# Side-chain swaps in a minibinder against Salmolysin

The target is the bacterial protein Salmolysin.

Target sequence: MLNEKFDRYSFILDQTAKKVKQFAQSSFAEQGFDVTVDQWSVLKTLYETDELSQKELARRCGKDQPTLTRIVDLLLKKGLAERVVSESDRRTLYLHLTPVGKQKVESLSPIVTQIRMKAWEQLTEEDFAHFTRILSKIYNNLNV

Starting binder: SEEERSSIRFLLSMARLLSYLLGLEDQSIVIDMREKVAELQRKGAPFEEILRVISQAFKDIFEKAASQ

The predicted pose of the binder on its target:
């Protein structure tokens, strides 16, 4: 059975995405952060959105409900997040960051950015031009 | 066609990798795109309609990254 070239490319893209995440996990451990990559994803998502239900937060972070509940409980215990009653839906408890949680996101963000930038390290200007050209072609083709 | 399906899989994988490389922790754009594509595939929607959904997701990913 011959694989189509797009299936090979899809496999490489999926493996690269996994490696980007694995590198972030390893880098957090090396830095001695007191939050995990999973906890960071939740914190950053709350930082960018004023309030979210636990169901919606789980969806945005790509986590099942039990896993997210465990993460949220840890963030509540650390004083980084809190549950509040939304003015727009008083029957739903929503989550947002405490002031300490906001400070945590702001202090870690530059370091996490440096970790993310590792994947781009040593790319030449030619590599960036090539990547941008390919993305632009894909983007423009999708409008037909 | 199988070529169209393979192209869809490629574009879905590209969007996910791009979101990670651009540092998007909120995956809602990618997740919403995948759910809409899966629904359209179940309905037998035209390839062009599926491409429109994917194209919008790429636009949203770039706009979100630029606002960070």
């Amino acid at each position: 059975m011959l694989n189509e070239k797009f299936d090979r490319y899809s496999f490489i893209l999926d493996q690269t995405a996994k490696k980007v995440k694995q590198f972030a996990q390893s880098s957090f451990a090396e830095q001695g952060f007191d939050v995990t990559v999973d906890q960071w994803s939740v914190l950053k998502t709350l930082y960018e959105t004023d309030e979210l239900s636990q169901k919606e937060l789980a969806r945005r972070c790509g986590k099942d409900q039990p896993t997210l509940t465990r993460i949220v409980d840890l963030l509540l215990k650390k004083g980084l997040a809190e549950r509040v009653v939304s003015e727009s839906d008083r029957r739903t408890l929503y989550l947002h960051l405490t002031p300490v949680g906001k400070q945590k996101v702001e202090s870690l963000s530059p370091i996490v950015t440096q970790i993310r930038m590792k994947a781009w390290e040593q790319l030449t200007e030619e590599d960036f031009a090539h990547f941008t050209r390919i993305l632009s072609k894909i983007y423009n083709n999708l409008n037909v | 066609s199988e070529e169209e399906r393979s192209s869809i899989r490629f574009l879905l994988s590209m969007a996910r990798l791009l979101s990670y490389l651009l540092g998007l922790e909120d995956q809602s754009i990618v997740i919403d795109m995948r759910e809409k594509v899966a629904e359209l595939q179940r309905k037998g929607a035209p390839f062009e309609e599926i491409l429109r959904v994917i194209s919008q997701a790429f636009k949203d990913i770039f706009e979100k990254a630029a606002s960070q």

All structures and binding effects here are computed and await experimental confirmation.

## 1. p.Lys64Arg

Binder Lys64, on helix 3, forms a salt bridge with target Glu48. With arginine in its place, the mutant is predicted to bind about as well as the starting design, which remains the parent. Arg64 holds no steady contact, while binder Glu3 now touches target Asn3. The bridge may contribute little.

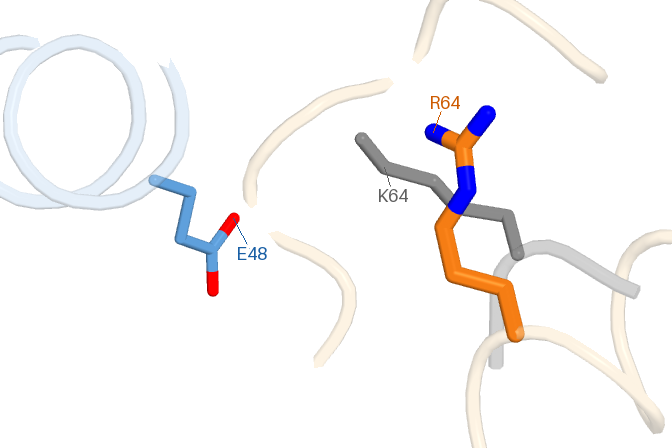
p.Lys64Arg beside target Glu48, with the old side chain gray, the new one orange and target residues blue. In every panel, a dashed line is a polar contact in that particular model; the text counts only contacts that most of the models share.

## 2. p.Leu11Asp

Leu11, on binder helix 1, grazes target Ile138 and Leu142. The swap probably weakens predicted binding, and we keep the parent. The mutant cannot be placed confidently on the target. A carboxylate beside these greasy residues would plausibly shed water without finding a partner.

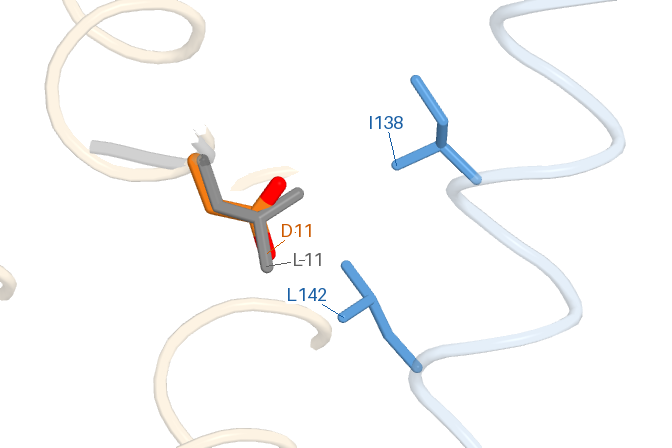
p.Leu11Asp laid onto the parent's pose, near target Ile138 and Leu142.

## 3. p.Ile54Leu

Ile54, on binder helix 3, only brushes target Leu142. For predicted binding the swap is neutral, so the parent stays. Leu54 has no persistent contact, and binder Lys64 loses its bridge to target Glu48, again suggesting that pair is dispensable.

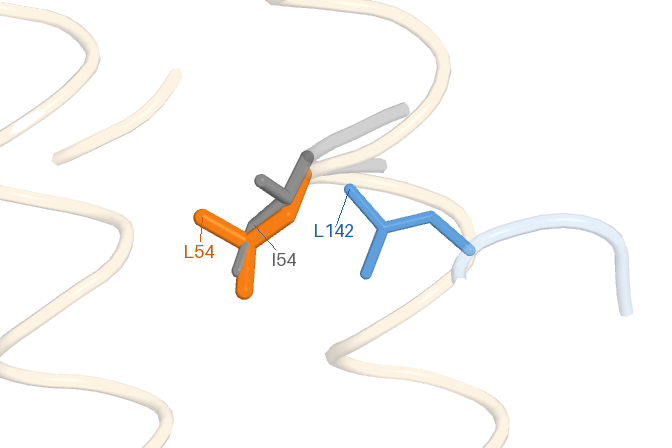
p.Ile54Leu near target Leu142.

## 4. p.Leu17Met + p.Ile31Val

Binder Leu17, on helix 1, rests against target Leu13, Thr16 and Ala17, while Ile31, on helix 2, lies against target Arg59. With both swaps, the binder is expected to bind worse, and neither is kept. No reliable pose emerges. Flexible methionine or shorter valine could loosen the fit, but we cannot separate them.

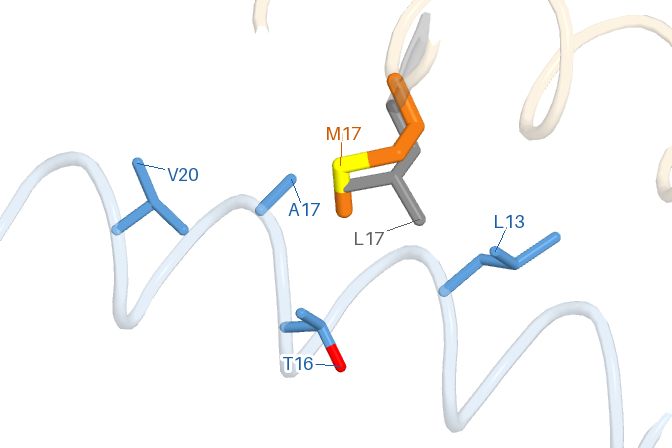
p.Leu17Met with target Leu13, Thr16, Ala17 and Val20.

## 5. p.Leu22Phe

Leu22, at the end of binder helix 1, makes no lasting target contact. Phenylalanine probably leaves the modelled binder holding on more tightly, and this mutant becomes the parent. Phe22 meets target Trp120, and binder Leu18 gains contact with target Leu135. The larger ring seems to reach hydrophobic surface that leucine left uncovered.

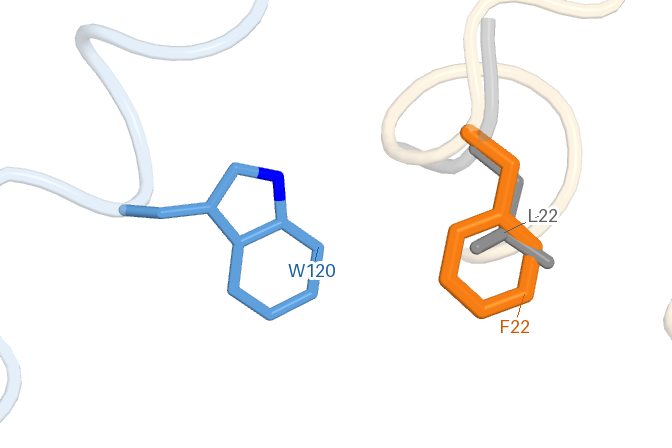
p.Leu22Phe beside target Trp120.

## 6. p.Phe10Met + p.Asp26Leu

Binder Phe10, on helix 1, nestles against target Phe6, Tyr9 and Leu13, with a backbone hydrogen bond involving target Ser10. Asp26, in the following loop, touches target Thr45 and forms a salt bridge with Arg60. The pair is predicted to be detrimental and is dropped. The pose becomes uncertain; losing the aromatic ring, the charge or both could be responsible.

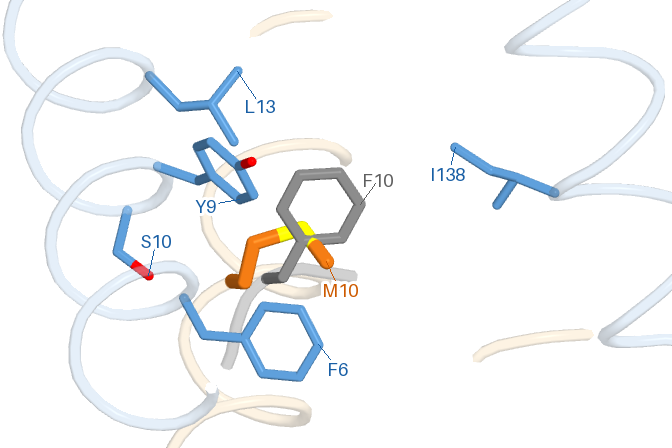
p.Phe10Met among target Phe6, Tyr9, Ser10, Leu13 and Ile138.

## 7. p.Asp26Arg + p.Asp32Asn

Binder Asp26 pairs with target Arg60, and Asp32, on helix 2, with target Arg59. With these swaps, computed binding is weaker, so the parent stands. There is no dependable pose to inspect, but reversing one charge and erasing the other probably suits these arginines poorly.

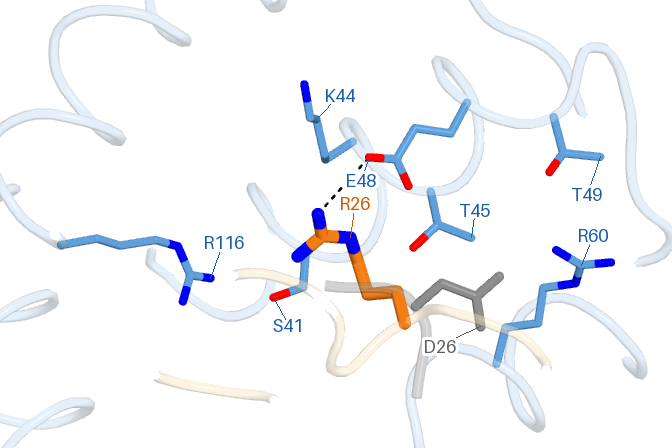
p.Asp26Arg with nearby target residues, including Thr45, Glu48 and Arg60.

## 8. p.Tyr20Arg + p.Lys59Asp

Binder Tyr20, on helix 1, lies over target Ala17 and Lys21, and Lys59, on helix 3, leans on target Tyr139. The swaps leave the binder far weaker in prediction, and both are discarded. Its placement is unresolved. Arg20 might be repelled by target Lys21, while Asp59 offers little carbon surface to the tyrosine ring.

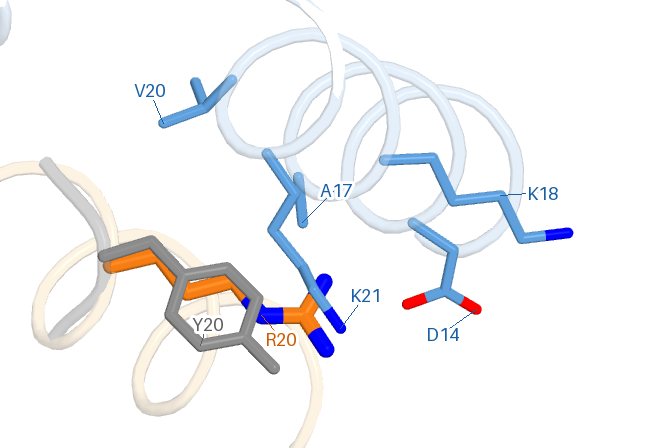
p.Tyr20Arg laid onto the parent's pose, near target Asp14, Ala17, Lys18, Val20 and Lys21.

## 9. p.Leu17Tyr + p.Gln68His

Binder Leu17 sits against target Leu13, Thr16 and Ala17, whereas the terminal Gln68 scarcely reaches target Glu48. For predicted binding the pair is strongly detrimental, and the parent is unchanged. No convincing pose results. Crowding by tyrosine is a reasonable suspicion, though the histidine cannot be excluded.

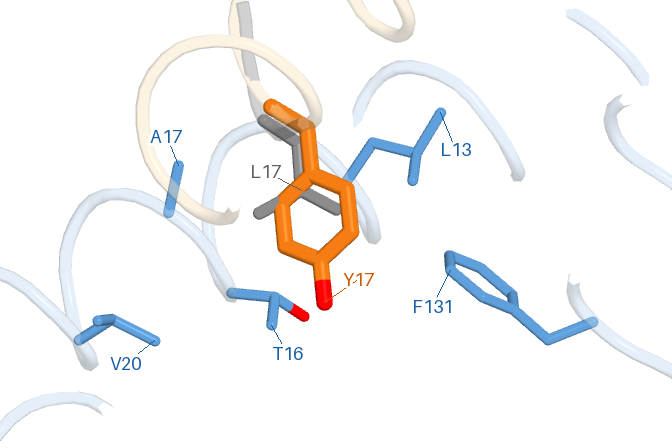
p.Leu17Tyr with target Leu13, Thr16, Ala17, Val20 and Phe131.

## 10. p.Arg9Tyr + p.Leu18Ser

On binder helix 1, Arg9 forms a salt bridge with target Asp7, and Leu18 contacts target Phe131 and Leu135. With both replaced, the binder is expected to bind worse, and we retain the parent. The modelled arrangement is unreliable. Tyrosine cannot supply the charge and serine is small and polar, so either could hurt.

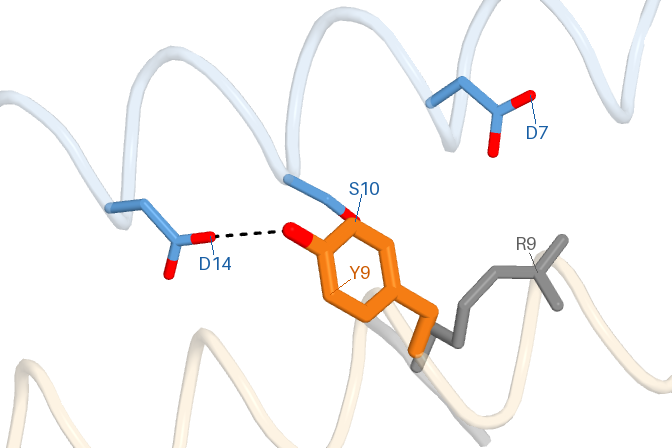
p.Arg9Tyr near target Asp7, Ser10 and Asp14.

## 11. p.Phe22Gly + p.Arg52Tyr

Binder Phe22 rests on target Trp120, and Arg52, on helix 3, touches target Val144. These swaps probably loosen predicted binding and are not carried forward. The mutant lacks a trustworthy pose. Glycine removes the ring that helped earlier and may fray the helix, although Tyr52 could also contribute.

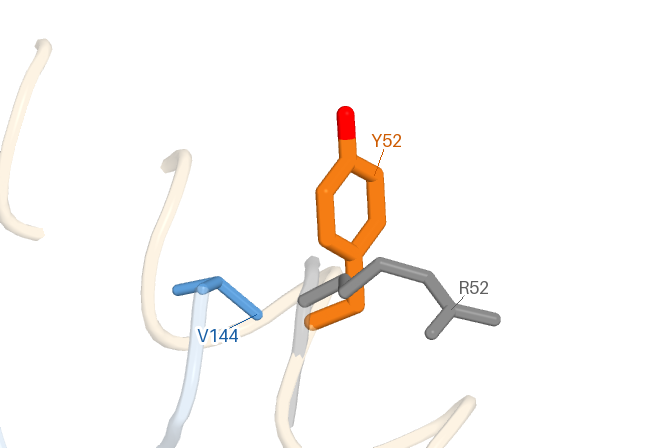
p.Arg52Tyr beside target Val144.

## 12. p.Leu21Asn + p.Phe58Ile

Binder Leu21, late in helix 1, meets target Trp120 through packing and a backbone hydrogen bond. Phe58, on helix 3, lightly touches target Tyr139 and Leu142. The combination is computed to be very detrimental, so the parent stays. No clear pose is found. Asparagine may be too polar here, and losing Phe58 could disturb the binder's own packing.

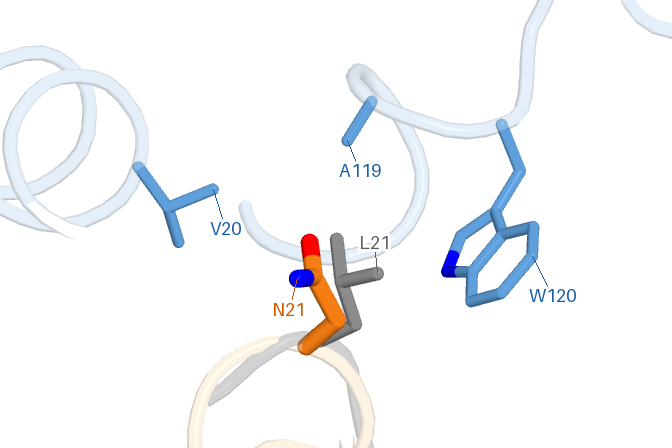
p.Leu21Asn laid onto the parent's pose, near target Val20, Ala119 and Trp120.

## 13. p.Leu21Trp

This swap changes only binder Leu21, the neighbor of target Trp120. With tryptophan there, predicted binding is worse, and leucine is retained. The pose is again uncertain. Since tryptophan is also hydrophobic, the site probably selects for size and shape as well.

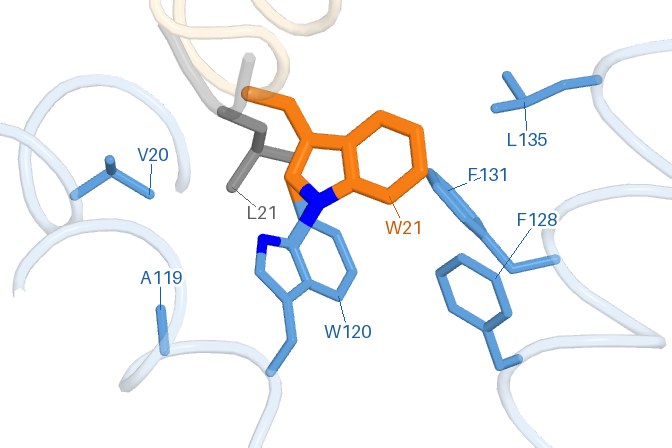
p.Leu21Trp among target Val20, Ala119, Trp120, Phe128, Phe131 and Leu135.

## 14. p.Ser7Tyr + p.Lys59Gln

Binder Ser7, on helix 1, touches target Phe6, and Lys59 lies along target Tyr139. The swaps leave the binder with much tighter predicted binding, and both enter the parent. Tyr7 contacts the same phenylalanine, while Gln59 keeps the tyrosine packing and adds a hydrogen bond to it. Binder Met14 gains target Ile138 as binder Leu11 loses target Leu142. Broader aromatic contact and a well-placed amide could each explain the gain.

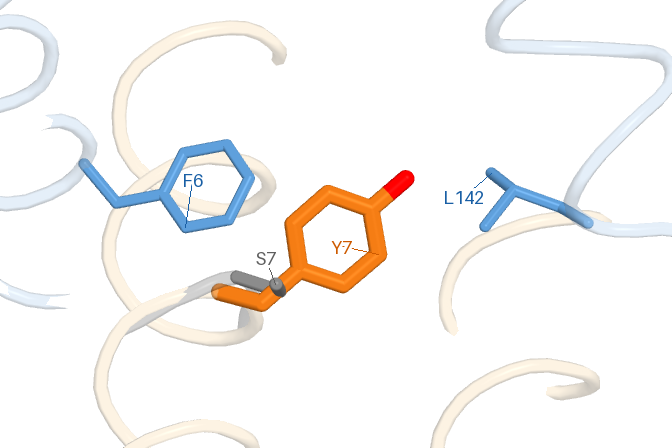
p.Ser7Tyr with target Phe6 and Leu142.

## 15. p.Gln27Ser + p.Glu48Leu

Binder Gln27, in the loop, shares a backbone-to-backbone hydrogen bond with target Arg60, and binder Glu48, on helix 3, touches target Val144. The pair is predicted to be detrimental and is set aside.

Ser27 has no stable contact, and Leu48 only skims the valine. Binder Ser6, Met14 and Glu25 lose their interactions with target Asn3, Ile138 and Trp40, respectively. Binder Asp26 gains a bridge to target Lys21, and binder Ser55 a hydrogen bond to the target Leu142 backbone. The binder seems to settle differently, with the gains not covering the losses.

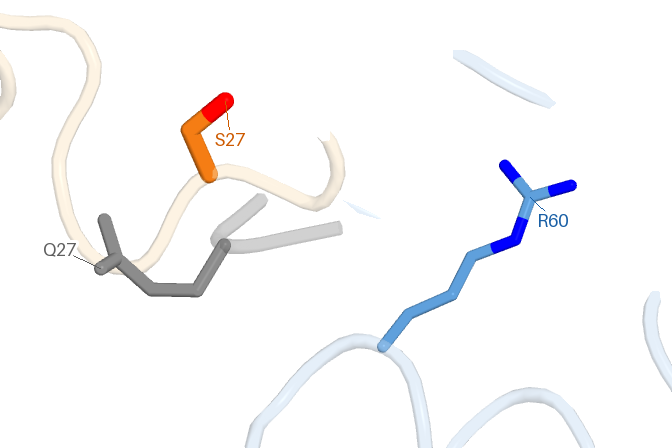
p.Gln27Ser beside target Arg60.

## 16. p.Tyr20Leu + p.Glu25Asp

Binder Tyr20 rests on target Ala17. Glu25, in the loop, hydrogen-bonds to target Trp40 and Ser41, touches Lys44 and pairs with Arg116. With both swaps, the binder is expected to bind better, and the mutant becomes the parent.

Leu20 covers target Ala17 and Lys21, while Asp25 gives up Ser41 but keeps the other partners. Binder Gln27 and Ser55 gain hydrogen bonds to the backbones of target Cys61 and Leu142, though binder Arg16 now sits near the like-charged target Lys21. Smaller side chains may allow closer seating, but neither swap can be credited alone.

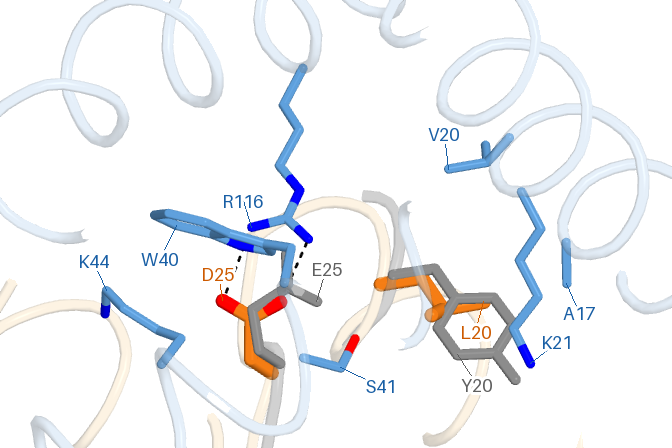
p.Tyr20Leu + p.Glu25Asp with target Ala17, Val20, Lys21, Trp40, Ser41, Lys44 and Arg116.

## The resulting binder

The best design carries p.Ser7Tyr + p.Tyr20Leu + p.Leu22Phe + p.Glu25Asp + p.Lys59Gln. It has a confidently modelled interface and is predicted to bind far better than the starting design.

Final binder: SEEERSYIRFLLSMARLLSLLFGLDDQSIVIDMREKVAELQRKGAPFEEILRVISQAFQDIFEKAASQ

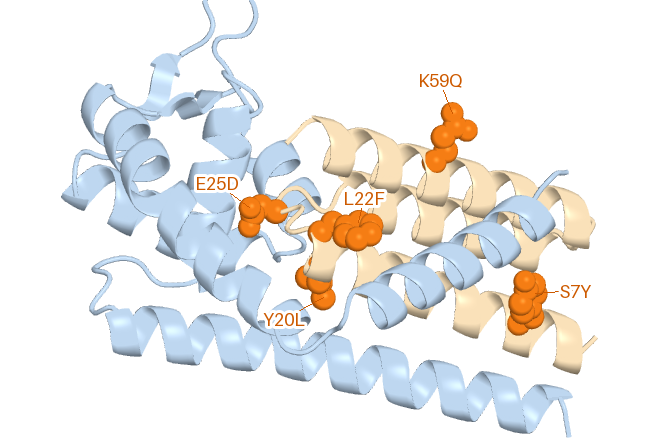
The final complex, with the target pale blue, the binder pale orange and side chains that differ from the start as orange spheres.

## What this target wants

The predictions favor a hydrophobic face on binder helix 1. Tyr7 and Phe10 cover target Phe6, Leu17 and Leu20 flank target Ala17, and Met14 and Leu18 reach target Ile138, Phe131 and Leu135. The clearest single-swap evidence lies at target Trp120, where phenylalanine is preferred to leucine at binder position 22, and leucine to tryptophan at 21.

They also favor complementary charges, with binder Asp25, Asp26 and Asp32 facing target Arg116, Arg60 and Arg59, and binder Arg9 facing target Asp7. On helix 3, Phe58 and a neutral Gln59 suit target Tyr139. These preferences rest on contacts and paired swaps, so they are less certain individually.

The predictions argue against aspartate at binder position 11 and excess bulk at 21, and more tentatively against polar replacements along the hydrophobic face or removing the acids that meet the target's arginines. Conservative swaps at 54 and 64 appear to make little difference.